Minibinder variants against Roundabout homolog 3

The target is an Ig-like C2-type domain of human Roundabout homolog 3.

Target sequence: PRIVEQPPDLLVSRGEPATLPCRAEGRPRPNIEWYKNGARVATVREDPRAHRLLLPSGALFFPRIVHGRRARPDEGVYTCVARNYLGAAASRNASLE

Starting binder sequence: SWERAIELDLEMAREARDRIERARRSKHEMSKEERRSEAREALFELVAIYEEFTRRARRHGASARARREMKRLIRSLFRILDEVLA

A model of the two together, with the target as the first chain:
């Protein structure tokens, strides 16, 4: 698989929506996984009450960014990984601030 | 024009919000499956609209008003979706 749309660096205010795009091509169609600071990001696909959603496009969507004074749980360096049984490809590292 | 495309993004987002708002008002007349289906459709429509909006805004820019309105619509739509599914 290969990454055909890379996530950009984002600067986002608290409470705002945000999208980190990631599109990949491959046969068979690859699965997209997201990593934040090297750790796997837990995602759900179809629960609008989820904090982070994995979209059909592969994008990581945040309905509301959390940036508190003491903790910034959404801030970090994100990488998407597209994987099928033939291999894997990783995106550039994208900062979310 | 790209400015017209931004306005269409906002128009579609308003329509999605209005549609799910109507579902919220009729929630007691809908089955759990009907409400889940309406919510899924609204979610997919919203995220597709928002994805395109952010690409256009990044590529061509967007006014502060357009950005604020889209954010407001997104937040409102997610609030309404949660009420529909409750």
């Amino acid at each position: 698989p290969r990454i055909v749309e890379q996530p950009p660096d984002l600067l986002v205010s608290r409470g705002e929506p945000a999208t980190l795009p990631c599109r990949a091509e491959g046969r068979p169609r690859p699965n997209i996984e997201w990593y934040k600071n090297g750790a796997r990001v837990a995602t759900v696909r179809e629960d609008p009450r989820a904090h982070r959603l994995l979209l059909p496009s592969g994008a990581l969507f945040f309905p509301r960014i959390v940036h508190g004074r003491r903790a910034r749980p959404d801030e970090g360096v994100y990488t998407c990984v597209a994987r099928n049984y033939l291999g894997a490809a990783a995106s550039r590292n994208a900062s979310l601030e | 024009s790209w400015e017209r495309a931004i306005e269409l993004d906002l128009e579609m987002a308003r329509e999605a919000r209005d549609r799910i708002e109507r579902a919220r008002r009729s929630k007691h007349e809908m089955s759990k499956e009907e409400r889940r289906s309406e919510a899924r459709e609204a979610l997919f429509e919203l995220v597709a609209i928002y994805e395109e909006f952010t690409r256009r805004a990044r590529r061509h820019g967007a006014s502060a008003r357009a950005r604020r309105e889209m954010k407001r619509l997104i937040r409102s739509l997610f609030r309404i979706l949660d009420e529909v599914l409750a």

All structures are predicted, and every outcome is computed from their interfaces rather than measured.

Round 1. The starting binder receives V47P, Y50W, R75Q and L85R. Before these swaps, V47 rests against target L55 and F61, Y50 against target P17 and F61, and L85 against target P48, while R75 grazes target G15 and E16. The variant scores below the start. P47 and W50 keep the old partners and Q75 hydrogen-bonds to the target G15 backbone, but R85 loses target P48 and the binder shifts. Proline lacks the backbone NH that a helix needs and may distort helix 2, although its effect is not isolated.

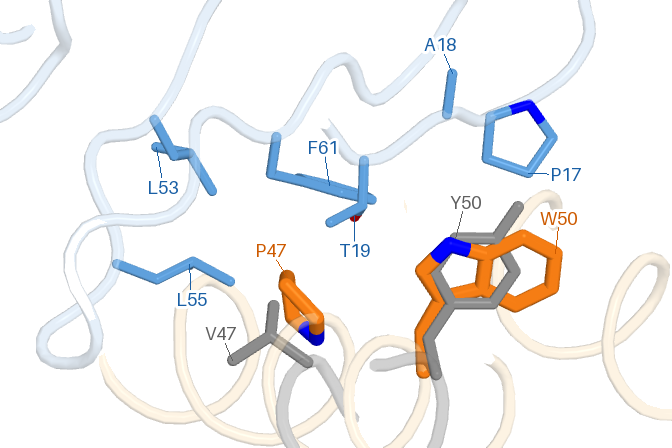
Y50W and V47P near target P17, L55 and F61, with old side chains in gray, new ones in orange and target residues in blue. Throughout, dashed lines are the polar contacts of just the one model drawn; the discussion ignores those that don't recur across predictions.

Round 2. V47Y replaces the valine on target L55 and F61, and K71Y replaces a lysine that touches target P17 and forms a salt bridge with target E16. Predicted binding is about unchanged, so the start remains the running best. Y47 reaches target P48, L53 and F61 and hydrogen-bonds to the P48 backbone, while Y71 keeps the packing without the charge pair. The gains and losses may cancel.

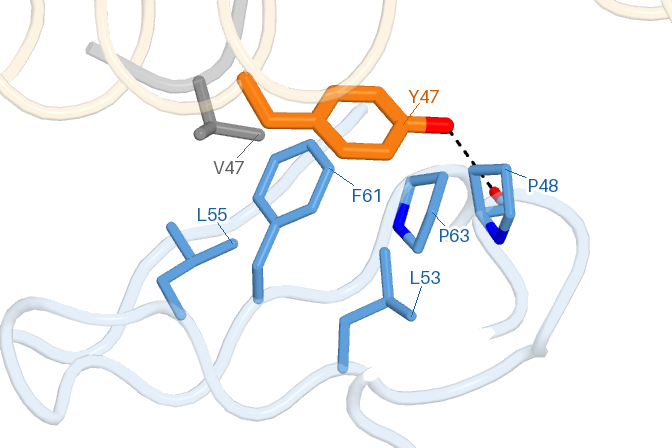
V47Y beside target P48, L53, L55 and F61.

Round 3. S26A and H28D alter loop residues with no lasting target contact, while V47I and Y50F alter the pair covering target P17, L55 and F61. The variant ranks about level with the start and is set aside. I47 keeps the valine's partners and F50 adds target A18 and T19. Losses elsewhere, including the salt bridge from binder D82 to target R49, may offset this wider coverage.

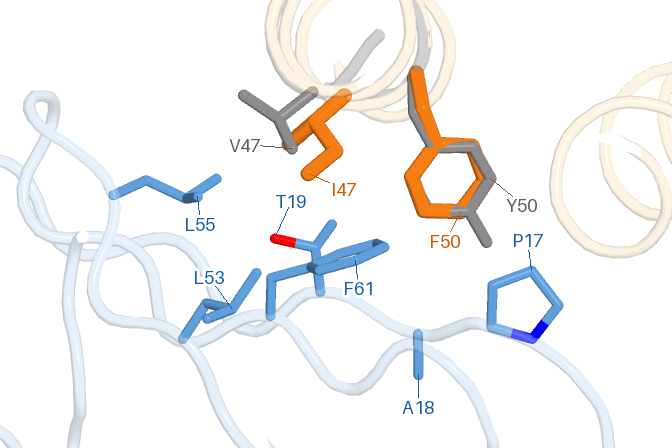
Y50F and V47I near target P17, A18, T19, L55 and F61.

Round 4. Y50F, at the ring touching target P17 and F61, is paired with K71R, at the lysine on target E16 and P17. The prediction hardly moves, and neither swap is kept. F50 again extends to target A18 and T19, and R71 preserves the salt bridge. Both swaps conserve the side chain's character, which probably explains the tie.

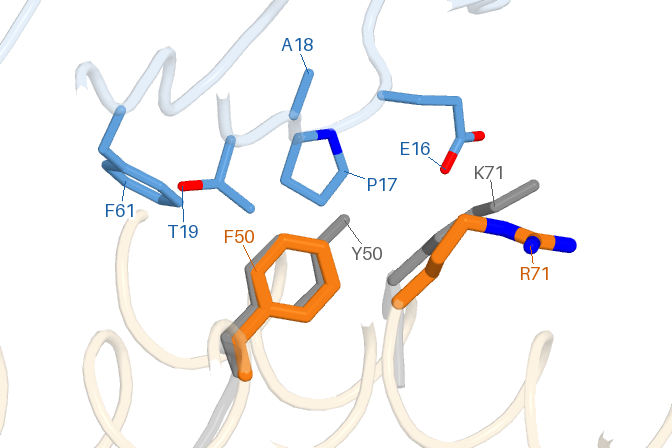
Y50F and K71R beside target E16, P17, A18, T19 and F61.

Round 5. The swaps are R58L, where arginine only brushes target P8, and L81W, where leucine lies against target P48. This variant comes out behind in the prediction. Its placement on the target is too uncertain to assign new contacts. Tryptophan may be too bulky here, but either swap could be responsible.

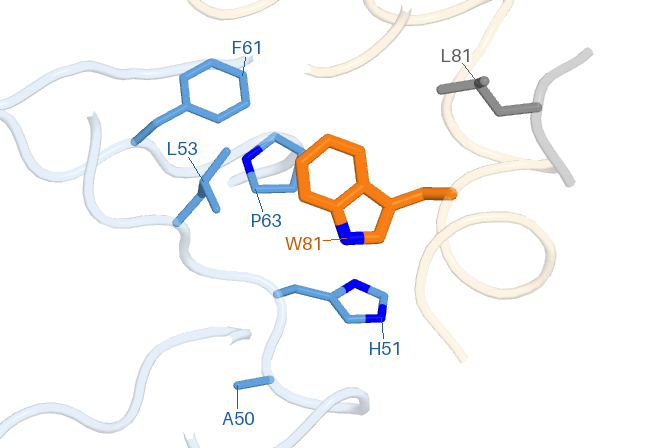
L81W near target H51, L53, F61 and P63, with the old binder laid onto the new pose.

Round 6. R40K, R58Y, R75Y and D82W are made together. Binder R40 and D82 form salt bridges with target E46 and R49, respectively, while R58 skims target P8 and R75 skims target G15 and E16. Predicted binding is far weaker, with no reliable bound arrangement. Replacing charged residues with large aromatics plausibly suits these polar loops poorly, though no single swap can be blamed.

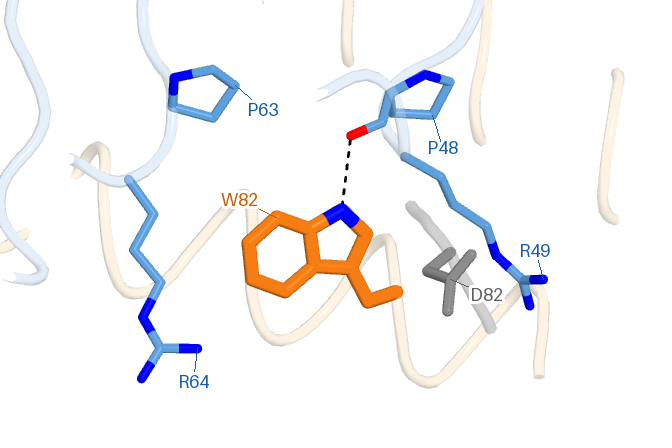
D82W near target P48, R49, P63 and R64.

Round 7. I74L and L85F change helix 3 residues that touch target P17 and P48, respectively. The result ranks worse than the start. L74 stays on target P17, and F85 adds packing and a backbone hydrogen bond to target R49. However, binder D82 loses its bridge to that arginine and binder Y50 leaves target P17, suggesting that the new shapes disturb their neighbors.

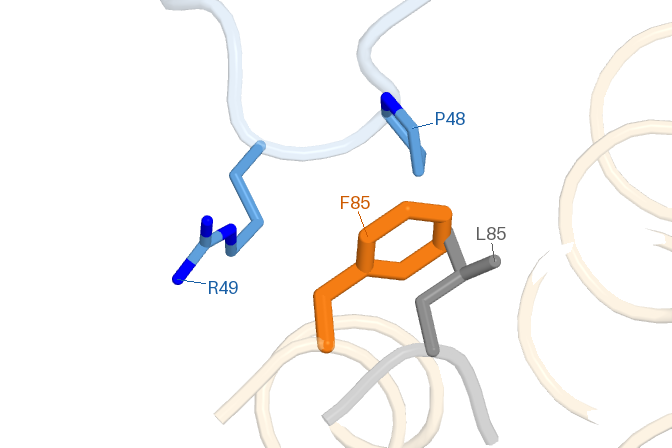
L85F beside target P48 and R49.

Round 8. R40H replaces the arginine paired with target E46, and E51N replaces a glutamate that lies on target L55 and hydrogen-bonds to target S57. The variant is expected to be a much weaker binder and cannot be placed with confidence. Histidine is mostly uncharged and asparagine is shorter than glutamate, so either polar contact might fail.

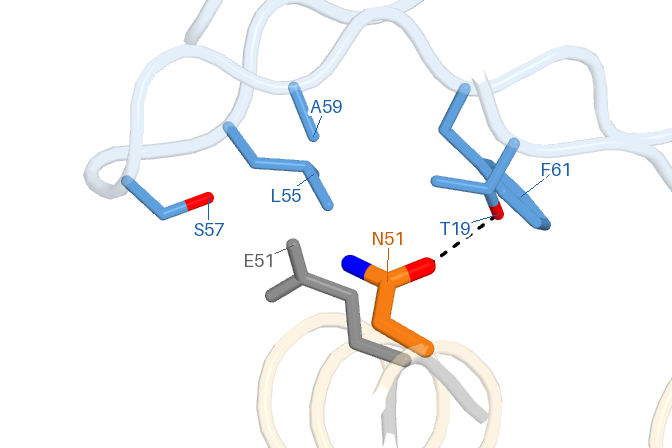
E51N near target T19, L55, S57 and A59.

Round 9. V47I adds a carbon to the side chain on target L55 and F61, and I74V removes one from the side chain on target P17. The pair scores far above the start and becomes the running best. Both positions keep their partners, while binder F44, R55 and L81 gain packing against target P48, E5 and R49, respectively. Redistributing hydrophobic bulk may seat the helices better, even though the salt bridge of binder D82 is lost.

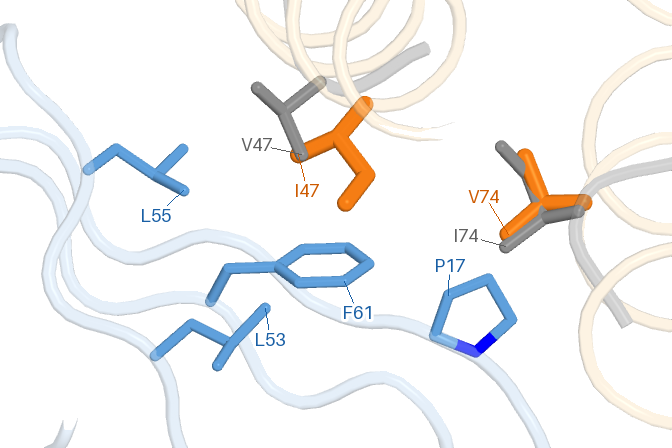
V47I and I74V near target P17, L53, L55 and F61.

Round 10. I47V alone reverts the isoleucine on target L55 and F61. Predicted binding is weaker, so I47 stays. Valine touches the same residues, but binder F44 and L81 lose their recently gained contacts. Isoleucine probably fills this hydrophobic patch better alongside binder V74, although the tie in round 3 suggests that its benefit depends on context.

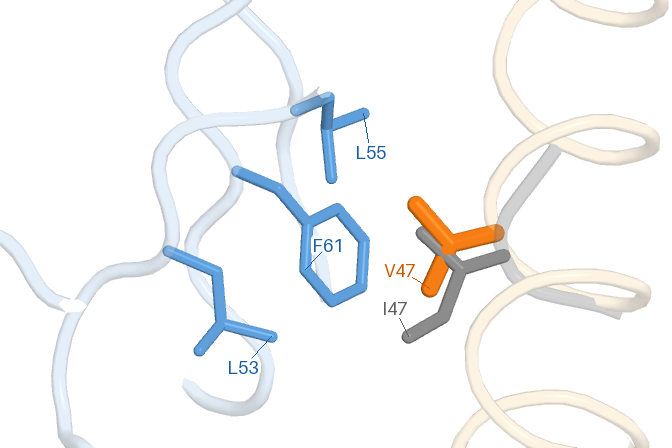
I47V beside target L53, L55 and F61.

Round 11. The running best receives E7R, L43I, Y50F and K71R. E7 has no stable target contact, L43 touches target P48, Y50 lies on target P17 and F61 with a hydrogen bond to the P17 backbone, and K71 pairs with target E16. The variant comes out ahead in the prediction, and all four swaps carry forward. R7 stays off the interface, I43 keeps target P48, F50 trades the hydrogen bond for contact with target A18, and R71 adds target P17. Broader packing on this stretch may help, but Y50F with K71R ties in round 4, so the credit remains unassigned.

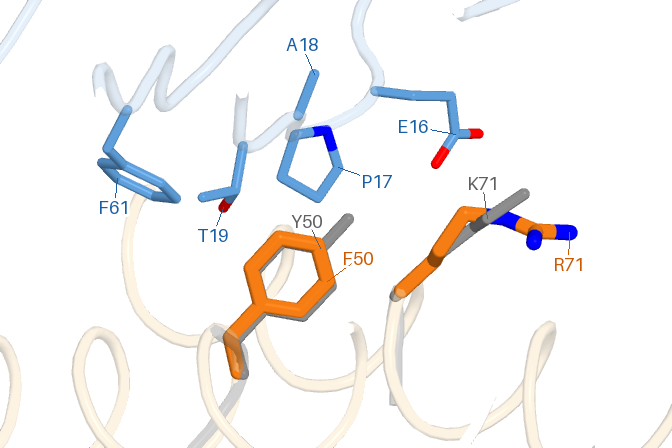
Y50F and K71R near target E16, P17, A18 and F61.

Round 12. E51D shortens the acid on target L55 and S57, and L85Y replaces a leucine now touching target R49. The variant scores about the same as the running best and is not adopted. D51 keeps the packing and hydrogen bond, and Y85 remains on target R49. Either length of acidic side chain appears to serve at binder position 51.

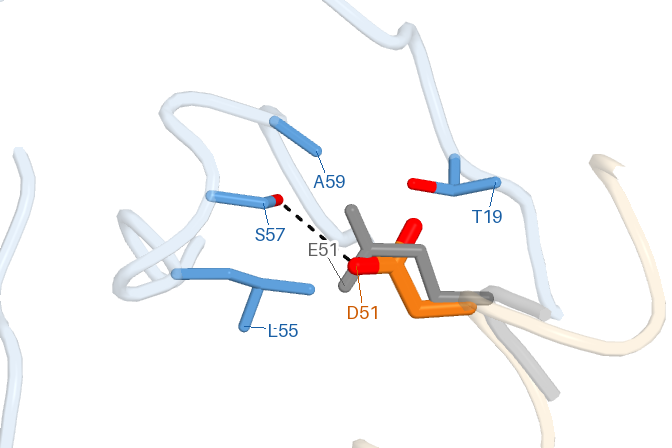
E51D beside target T19, L55, S57 and A59.

Round 13. L77G removes a helix 3 side chain that makes no persistent contact with the target. The design ranks better and becomes the running best. G77 is also out of contact, and the contacts do not explain the gain. Glycine usually destabilizes helices, so this result may not generalize.

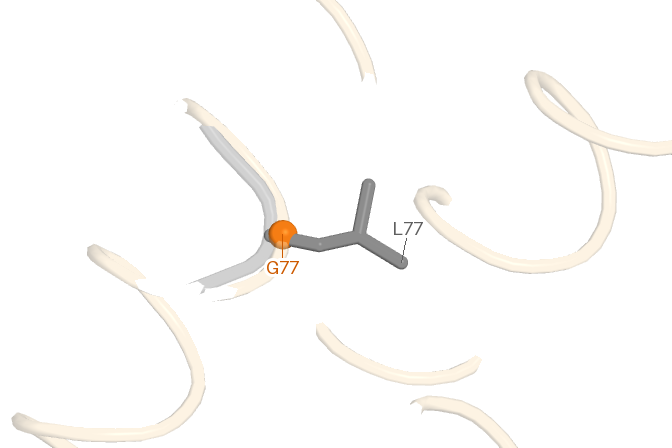
L77G, with no target residue close enough to be drawn.

Round 14. R7E, H28D, S31T and A66D all alter binder residues that lack a steady target partner. Predicted binding is essentially the same, and the running best stands. The replacements also stay off the interface, which is probably why the added negative charge is tolerated. The tie also suggests that E7R contributes little in round 11.

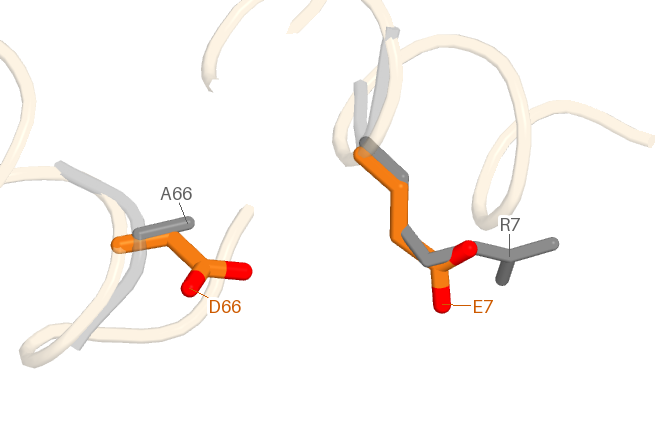
R7E and A66D, with no target residue near enough to show.

Round 15. E51L replaces the glutamate on target L55 and S57, and R75N replaces an arginine that now forms a salt bridge with target E16. The variant ranks far worse and is dropped. L51 moves to target T19 and A59 and has no side-chain group to hydrogen-bond with target S57, while N75 only grazes the target. Losing these polar contacts is the likely cause, though their contributions cannot be separated.

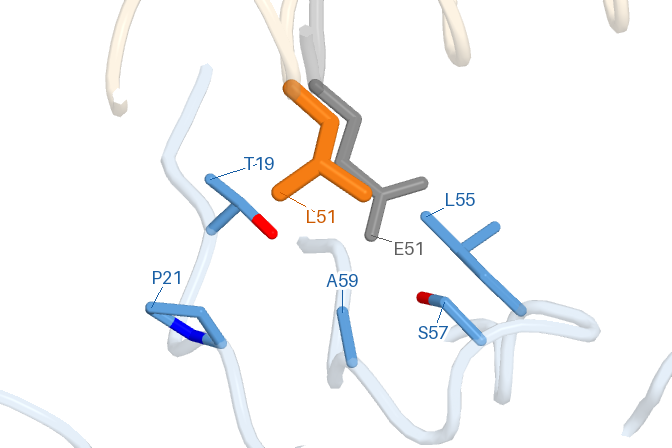
E51L near target T19, L55, S57 and A59.

The best design overall comes from round 13. It carries E7R, L43I, V47I, Y50F, K71R, I74V and L77G, ranks far better than the start, and has a confidently predicted interface.

Final binder sequence: SWERAIRLDLEMAREARDRIERARRSKHEMSKEERRSEAREAIFELIAIFEEFTRRARRHGASARARREMRRLVRSGFRILDEVLA

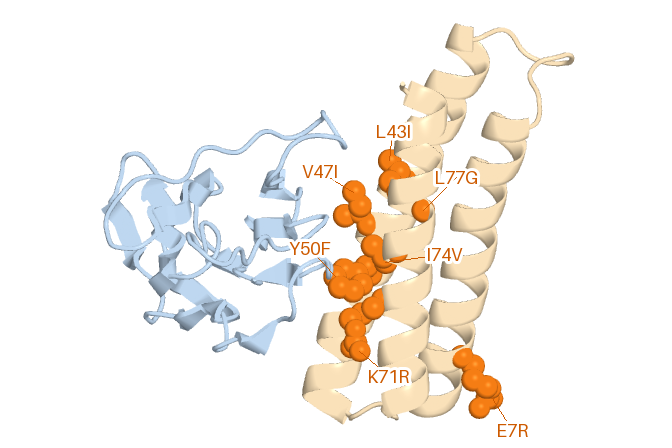
The final complex, with the target in pale blue, the binder in pale orange and side chains that differ from the start as orange spheres.

The predictions favor a closely fitted hydrophobic face on binder helices 2 and 3. At its center, isoleucine at position 47 covers target L55 and F61, accompanied by a small branched residue at 74 on target P17 and an aromatic ring at 50 across target P17, A18 and F61. Binder F78 lies on target F61 and P63, while binder I43, F44 and L81 gather around target P48.

Around this face, the favored design has an acid at position 51 to hydrogen-bond with target S57, positive side chains at 71 and 75 for target E16, arginine at 55 for target E5, and aspartate at 82 for target R49. The predictions disfavor variants with proline at 47, tryptophan at 81 or 82, leucine at 74 together with phenylalanine at 85, or an uncharged residue at 51 or 75, although each of these cautions rests on swaps made in combination.